The target is a DNA-binding protein from a Poribacteria bacterium, possibly just one of its domains.

Target sequence: MQKKITVSEIASYIGVAEVVVQSVINRQDADLIPYLDETMQSGEVGCSNFSIEGLPLLITKISYNIPTADIIDNLATQVHHLVSQEEEIESLRKTNDQLTTQSEQLQDLIDNLTRENRELQFSLDEASSRLNWRNLFLRKKS

Starting minibinder: SRRRRRRDDDDDDDDRDDEREELLENRRKMQILVEILLSFVDKNGDDLSDDIIREIEKVIRLWDNSQPRLERLLRRLR

The two are predicted to dock like this:
């Protein structure tokens, strides 16, 4: 129901070390608690999943030590990267379709040439047989 | 009719499922990134510099332009 994100993903998205994200979460600020998962039953401090709705607040708390412009630049770079991957996938699919079509056309050509070669071989064998028969007949007359 | 095709059709379906899953994961990542950016504008708009706002607008345009292409790619895999 609520969309969740891992601490590792948060760190990757905003371009900081995972320990930085985890250290802010471990403070257990009252305004962040509604967004934390409930994996603390073993007495271990930490959070493996975080509610996406709390990300602006979490990032604001992290940005006290990191300029907001750096965080936004990293997010923008990741969107550019994902869009570039999407464009590359589309281009590779178009190339693959073209190569598949060419391969099918070349296979058809090979099949046709193979058939023509067989037909020519048969014609050569027939001509050779008629010539051998003719030579045998001419030798007899002499 | 073609003797050079030796791969199982099941292998082709697995490749399509993997590609589709990757595209869906990229879609999830982009949506999270854009939601974070939009939340910054909603909550901090008066505090953000003009340079930062322009960068956010560029990213939103990239997201917006990428959605039809992503939907085309997903349809072709199913």
């Amino acid at each position: 129901m609520q969309k969740k994100i891992t601490v590792s993903e948060i760190a990757s998205y905003i371009g900081v070390a995972e320990v930085v994200v985890q250290s802010v979460i471990n403070r257990q600020d009252a305004d962040l608690i509604p967004y934390l998962d409930e994996t603390m039953q073993s007495g271990e401090v930490g959070c493996s999943n975080f509610s996406i709705e709390g990300l602006p607040l979490l990032i604001t708390k992290i940005s006290y030590n990191i300029p907001t412009a750096d965080i936004i630049d990293n997010l923008a770079t990741q969107v550019h990267h994902l869009v570039s991957q999407e464009e590359e996938i589309e281009s590779l699919r178009k190339t693959n379709d073209q190569l598949t079509t060419q391969s099918e056309q070349l296979q058809d050509l090979i099949d046709n040439l193979t058939r023509e070669n067989r037909e020519l071989q048969f014609s050569l064998d027939e001509a050779s047989s008629r010539l051998n028969w003719r030579n045998l007949f001419l030798r007899k007359k002499s | 009719s073609r003797r050079r095709r030796r791969r199982d059709d099941d292998d082709d379906d697995d490749d399509r499922d993997d590609e589709r899953e990757e595209l869906l994961e990229n879609r999830r990542k982009m949506q999270i990134l854009v939601e974070i950016l939009l939340s910054f504008v909603d909550k901090n708009g008066d505090d953000l510099s003009d340079d930062i706002i322009r960068e956010i607008e560029k990213v939103i345009r990239l997201w917006d332009n990428s959605q039809p292409r992503l939907e085309r790619l997903l349809r072709r895999l199913r």

Every structure and binding outcome here was computed, and none comes from experiment.

The first design made the mutation E35Y in the binder's first helix, where Glu35 formed a salt bridge with the target's Lys3. Predicted binding with E35Y improved, and this became the working design. Tyr35 lay against the target's Ile52, Glu53 and Pro56 and hydrogen-bonded to the Glu53 backbone. Covering that largely nonpolar patch with a ring was probably worth more than the lost salt bridge.

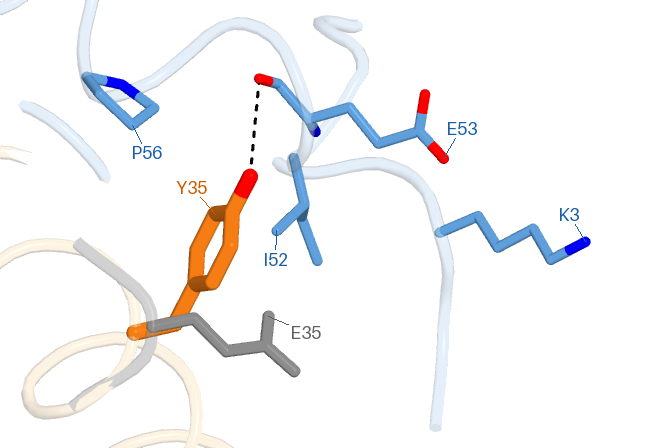
E35Y beside target Lys3, Ile52, Glu53 and Pro56, with the old side chain gray, the new one orange and target residues blue. Only one of the repeated predictions is pictured each time, with dashes for its possible hydrogen bonds; the discussion ignores those that don't recur across predictions.

R28E and L37H came next, both in the first helix. Arg28 hydrogen-bonded to the target's Gln2 and Lys4 backbone and paired with its Glu9, while Leu37 touched target Ile72 and Leu75. With both mutations present, the binder's modelled hold loosened. Glu28 made no lasting contact, and His37 kept only Leu75. Either the charge reversal near Glu9 or the polar ring on a hydrophobic surface could have been responsible.

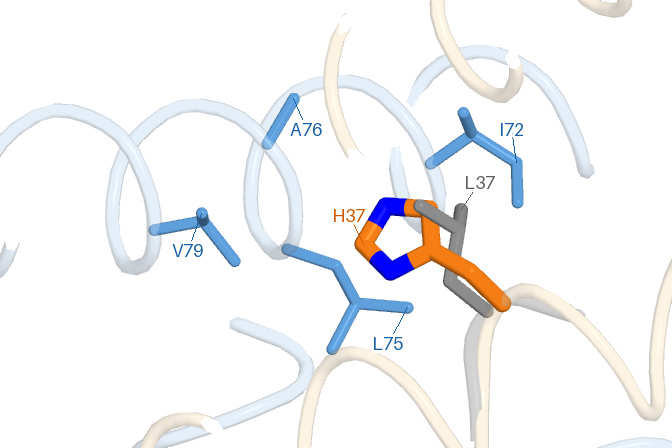
L37H with target Ile72, Leu75, Ala76 and Val79.

K29Q and R69I changed one residue in each helix. Lys29 rested on the target's Tyr13 and Leu82, and Arg69 formed salt bridges with its Glu86 and Glu90. The substitutions sharply reduced predicted affinity. Gln29 only grazed its former partners, and Ile69 met the glutamates with no charge to offer, so both sites may have contributed.

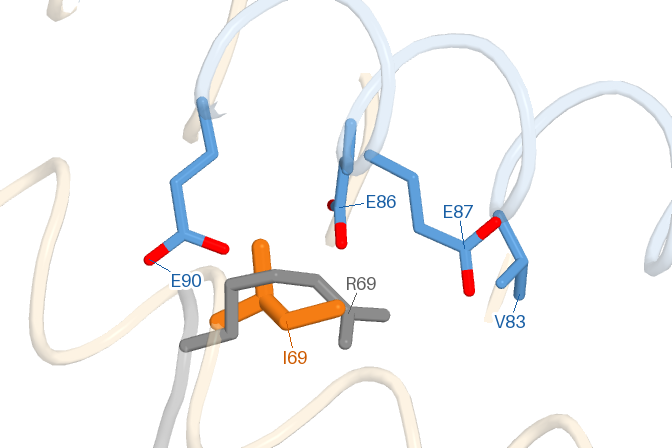
R69I with target Val83, Glu86, Glu87 and Glu90.

Another design combined Y35V, L48H and I52F. The binder's Tyr35 covered target Ile52, Glu53 and Pro56, its loop residue Leu48 touched target Ile72, and its own Ile52, in the second helix, met target Ala69 and Ile72. The prediction was that this set weakened binding greatly. Val35 reached only Pro56, His48 had no stable partner, and Phe52 kept only Ile72. The combined loss of packing was the likely cause.

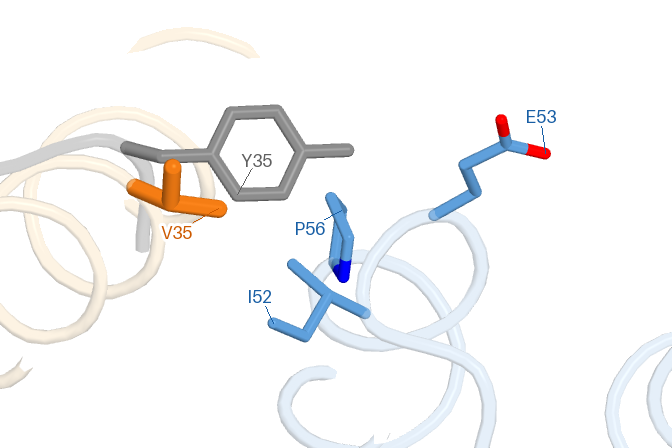
Y35V with target Ile52, Glu53 and Pro56.

E55D, L62V and S66A all fell in the second helix. Glu55 touched the target's Ala76 near the like-charged Asp73, Leu62 lay on target His80 and Val83, and Ser66 hydrogen-bonded to target Glu86. Against the working design, the computed outcome was a large loss. Asp55 lost Ala76 but stayed near Asp73, Val62 lost His80, and Ala66 traded its hydrogen bond for contact with Val83. The smaller side chains apparently gave up contacts without relieving the repulsion.

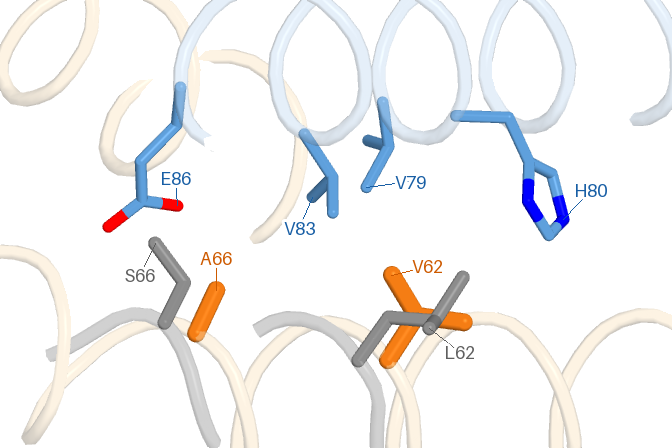
L62V and S66A with target Val79, His80, Val83 and Glu86.

I52M was tested alone, where the binder's Ile52 touched target Ala69 and Ile72. The complex was expected to form about as readily, and the working design stayed unchanged. Met52 kept both partners and reached Thr68, while the binder lost contacts with target Leu82 and Thr60 elsewhere. This site seemed to accept either aliphatic shape.

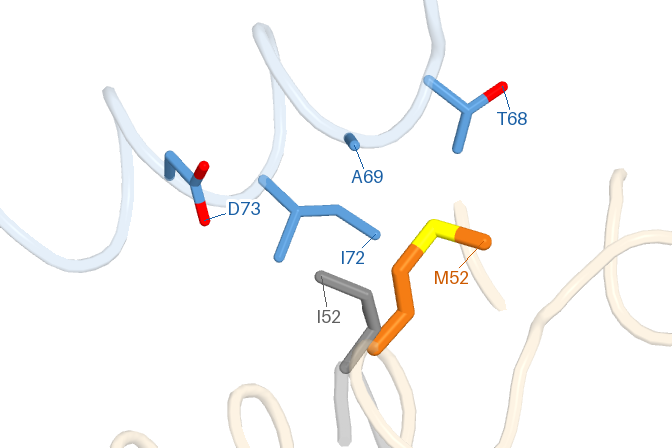
I52M with target Thr68, Ala69, Ile72 and Asp73.

I32E and S39N altered the first helix, where Ile32 nestled among the target's Ile5, Tyr13 and Ile52, and Ser39 touched its Pro56. Predicted binding worsened greatly. Asn39 still met Pro56. Glu32 hydrogen-bonded to Tyr13 but lost Ile5 and sat near the target's Glu9. An acid in a hydrophobic pocket beside another acid was the likelier culprit, though it was not tested alone.

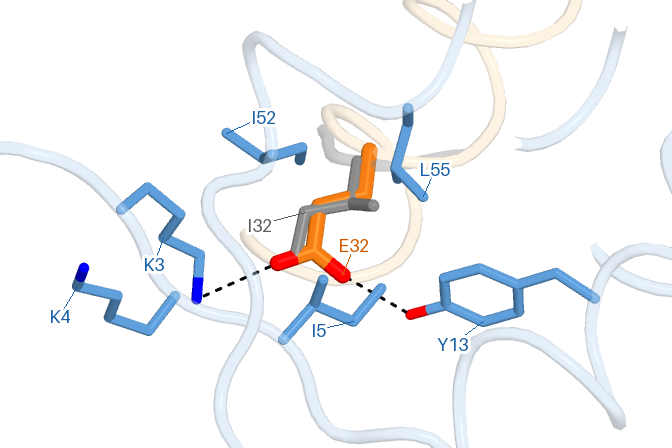
I32E with target Lys3, Lys4, Ile5, Tyr13, Ile52 and Leu55.

R69I was then made by itself, replacing the arginine paired with target Glu86 and Glu90. The binder's modelled grip loosened. Ile69 still touched both glutamates but could form no salt bridges, suggesting that charge mattered here. The loss was smaller than when K29Q accompanied it, so Lys29 probably contributed too.

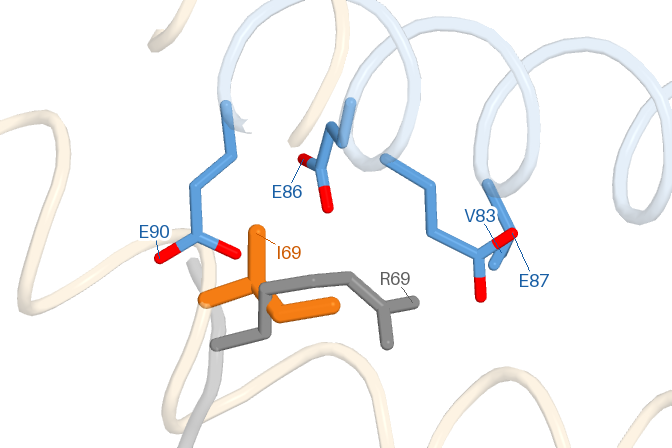
R69I on its own, with target Val83, Glu86, Glu87 and Glu90.

Y35D, V41F and L73Q followed. Tyr35 lay over the target's Ile52, Glu53 and Pro56, Val41 touched its Ile72, and Leu73, in the second helix, met its Ile89 and Glu90. These substitutions greatly reduced computed affinity. Neither Asp35 nor Phe41 held a steady contact, and Gln73 had only a hydrogen bond to Glu90. That bond presumably could not repay the lost nonpolar packing.

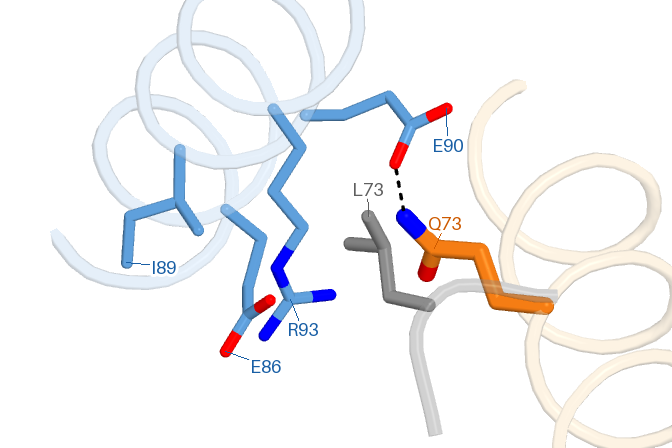
L73Q with target Glu86, Ile89, Glu90 and Arg93.

L33Q was paired with L70M. Leu33, in the first helix, touched the target's Tyr13, Gln78 and Val79, and Leu70, in the second, lay against target Glu86 and bonded to it through the backbone. The pair was predicted to strengthen binding and was carried into the working design. Gln33 fitted against Tyr13, Leu75 and Val79 and hydrogen-bonded to Gln78, while Met70 kept the leucine's contacts. Glutamine plausibly suited this partly polar site, although the credit belonged to the pair.

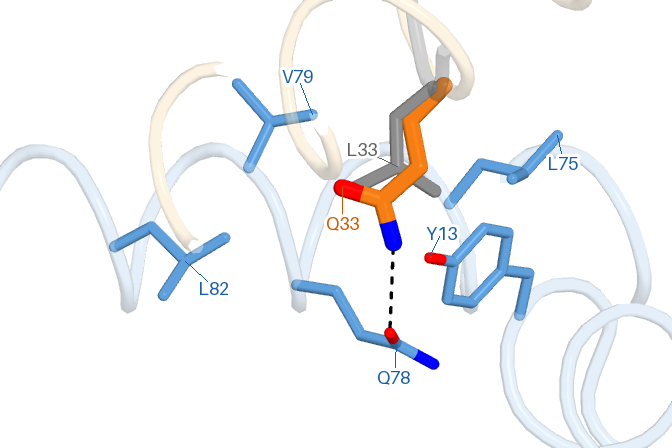
L33Q with target Tyr13, Leu75, Gln78, Val79 and Leu82.

I56F, R69Q and M70Q changed the second helix. Ile56 touched the target's Ile72, Arg69 now paired with its Glu86 and Glu87, and Met70 lay against Glu86. The computed result was a heavy loss relative to the working design. Phe56 found no lasting partner, Gln69 touched only Glu90, and Gln70 hydrogen-bonded to Glu86. The missing salt bridges and lost Ile72 contact were both plausible causes.

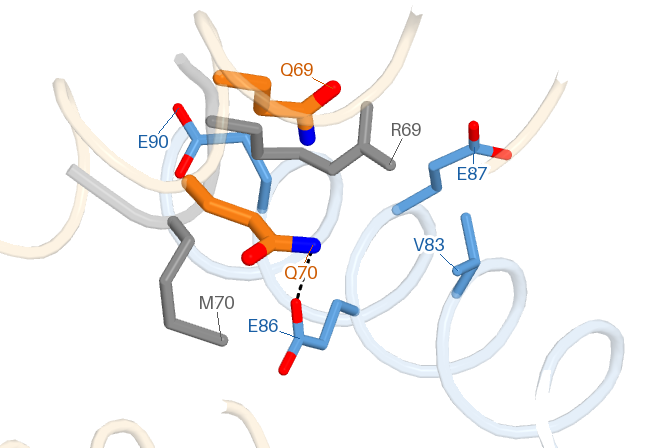
R69Q and M70Q with target Val83, Glu86, Glu87 and Glu90.

L37S changed only the leucine that rested on target Ile72 and Leu75. The complex was expected to form far less readily. The binder could not be placed reliably, so new contacts could not be read. A small polar serine probably left an important hydrophobic patch uncovered.

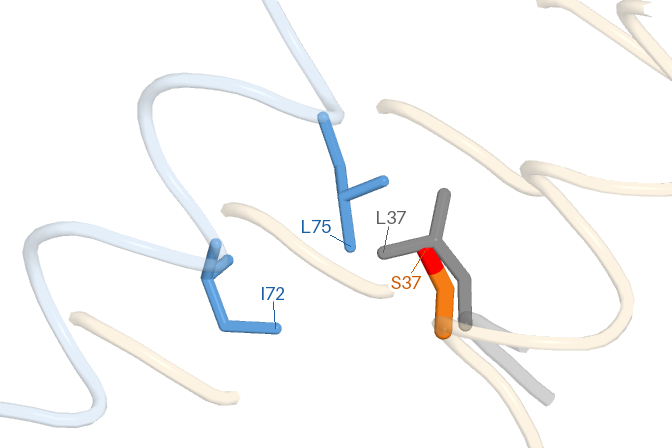
L37S with target Ile72 and Leu75.

Q33L and R69I were tried together. Gln33 hydrogen-bonded to the target's Gln78, and Arg69 paired with its Glu86 and Glu87. Predicted binding worsened markedly. Leu33 kept the packing but lost the hydrogen bond, and Ile69 touched only Glu90. R69I alone had cost less in an earlier working design, hinting that Gln33 was useful.

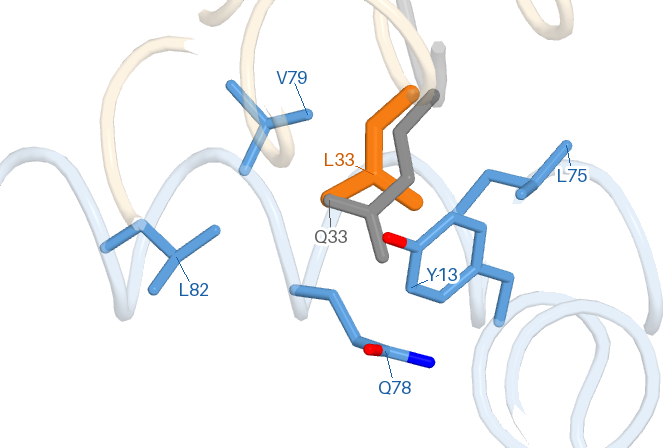
Q33L with target Tyr13, Leu75, Gln78, Val79 and Leu82.

The next design carried L48M, E55Y and R69K. Leu48 brushed the target's Thr68 and Ile72, Glu55 touched its Ala76 near Asp73, and Arg69 bridged to its Glu86 and Glu87. With these mutations the modelled hold slackened. Met48 stayed marginal, and Tyr55 kept Ala76 and hydrogen-bonded to Thr77. Lys69 only skimmed Glu87, and the binder's Arg72 lost its salt bridge to target Glu90. Positive charge alone may not have replaced arginine's reach and branched tip.

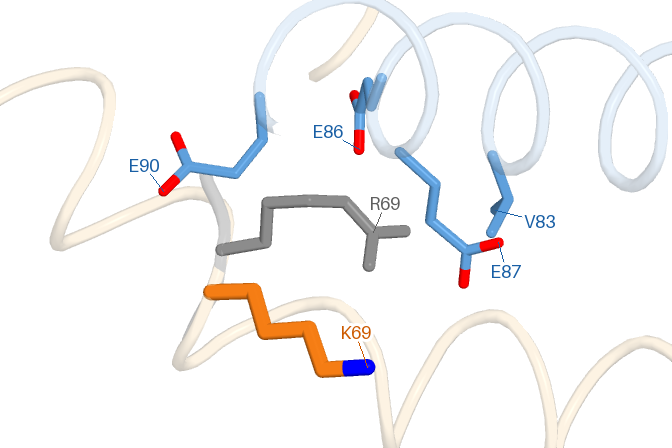
R69K with target Val83, Glu86, Glu87 and Glu90.

M30L, F40E and L73P spanned both helices. Met30 touched the target's Leu82, Phe40 its Ile59, Thr68 and Ile71, and Leu73 its Ile89, Glu90 and Arg93. The substitutions drastically reduced predicted affinity. No trustworthy arrangement of the complex emerged. Glutamate on a largely nonpolar patch and proline within a helix were both reasonable suspects.

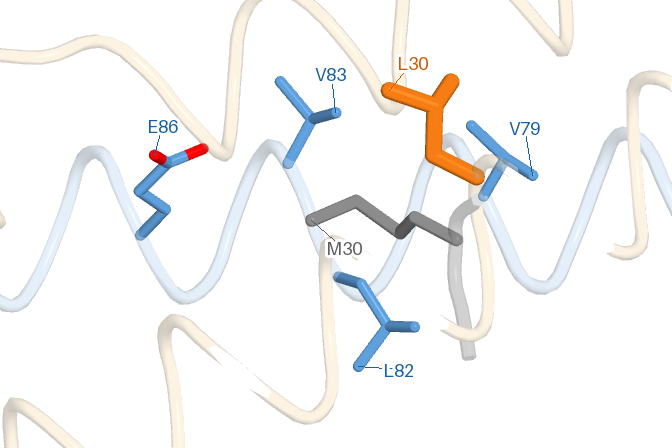
M30L, overlaid on the earlier design's pose, with target Val79, Leu82, Val83 and Glu86.

Q31L and L48E replaced a first-helix residue that grazed the target's Met1 and a loop residue that grazed its Thr68 and Ile72. The prediction was that they weakened binding severely. The binder's position was again uncertain, and such faint original contacts did not explain the result.

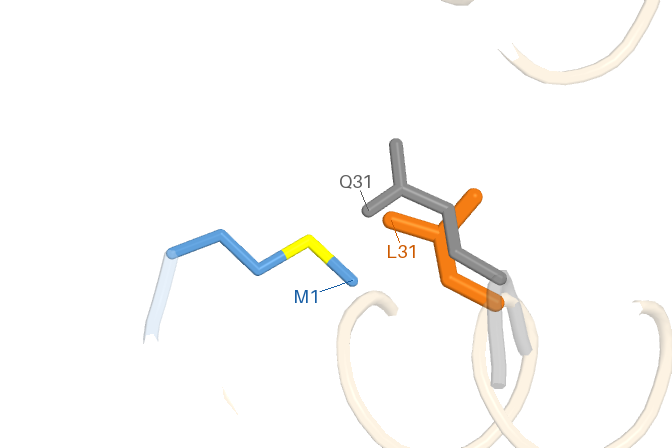
Q31L with target Met1.

F40I, K43R and E55R made up another design. Phe40 lay against the target's Ile59, Thr68 and Ile71, Lys43 brushed its Pro56, and Glu55 touched its Ala76 close to Asp73. The computed outcome was a gain, and all three entered the working design. Ile40 met Ile59 and Ile72, and Arg43 settled against Pro56. Arg55 kept Ala76, formed a salt bridge with Asp73 and hydrogen-bonded to Thr77. Turning repulsion into attraction was a likely benefit, though no mutation was isolated.

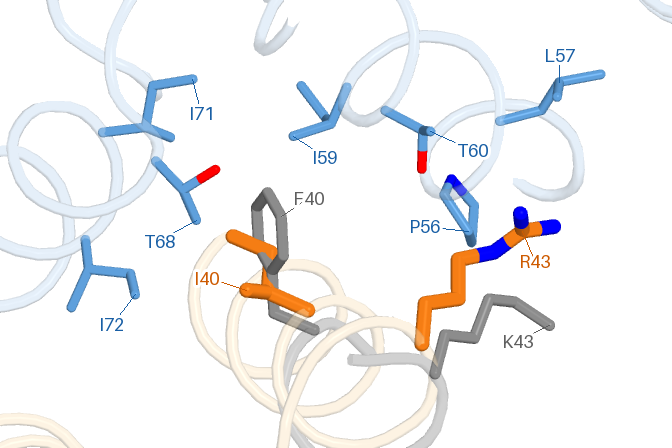
F40I and K43R with target Pro56, Leu57, Ile59, Thr60, Thr68, Ile71 and Ile72.

I36M and L37V changed neighbors in the first helix. Ile36 touched the target's Leu55, Ile59 and Leu75, and Leu37 its Ile72 and Leu75. The complex was expected to form less readily. Met36 additionally reached Ile10 and Tyr13, but Val37 lost Ile72, and nearby hydrogen bonds to target Tyr13 and Gln78 disappeared. As with histidine and serine, position 37 may have missed leucine's long nonpolar side chain.

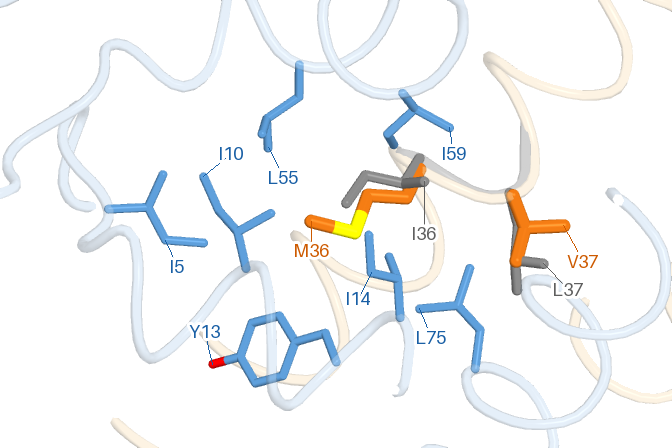
I36M and L37V with target Ile5, Ile10, Tyr13, Ile14, Leu55, Ile59 and Leu75.

The best design overall therefore carried L33Q, E35Y, F40I, K43R, E55R and L70M. Its predicted binding was far better than the starting binder's, and its interface was modelled with confidence.

Final sequence: SRRRRRRDDDDDDDDRDDEREELLENRRKMQIQVYILLSIVDRNGDDLSDDIIRRIEKVIRLWDNSQPRMERLLRRLR

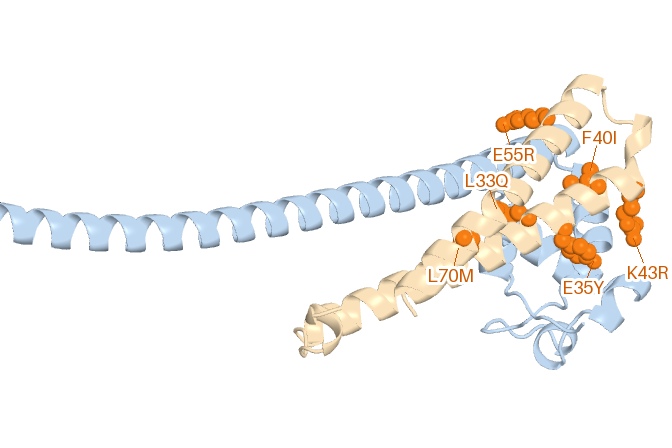
The whole final complex, with the target pale blue, the binder pale orange and side chains that differ from the start as orange spheres.

The predictions favored a first helix that covered the target's hydrophobic surface: binder Ile32 against target Ile5, Tyr13 and Ile52, Tyr35 over target Ile52 and Pro56, and Ile36, Leu37 and Ile40 across target Leu55, Ile59, Ile72 and Leu75. Along the polar edge, they favored binder Arg28 by target Glu9, and Lys29 and Gln33 by target Tyr13 and Gln78. The second helix did best with aliphatic residues at binder positions 52, 56, 62 and 73, and with arginines facing acids: Arg55 at target Asp73, and Arg69 and Arg72 at target Glu86, Glu87 and Glu90.

The firmest predicted warnings, from single mutations, were against serine at binder position 37 and isoleucine at 69. Combined mutations also argued against acids at binder positions 28, 32, 35, 40 and 48, phenylalanine at 41, 52 and 56, shortened side chains at contact sites, and proline within a helix.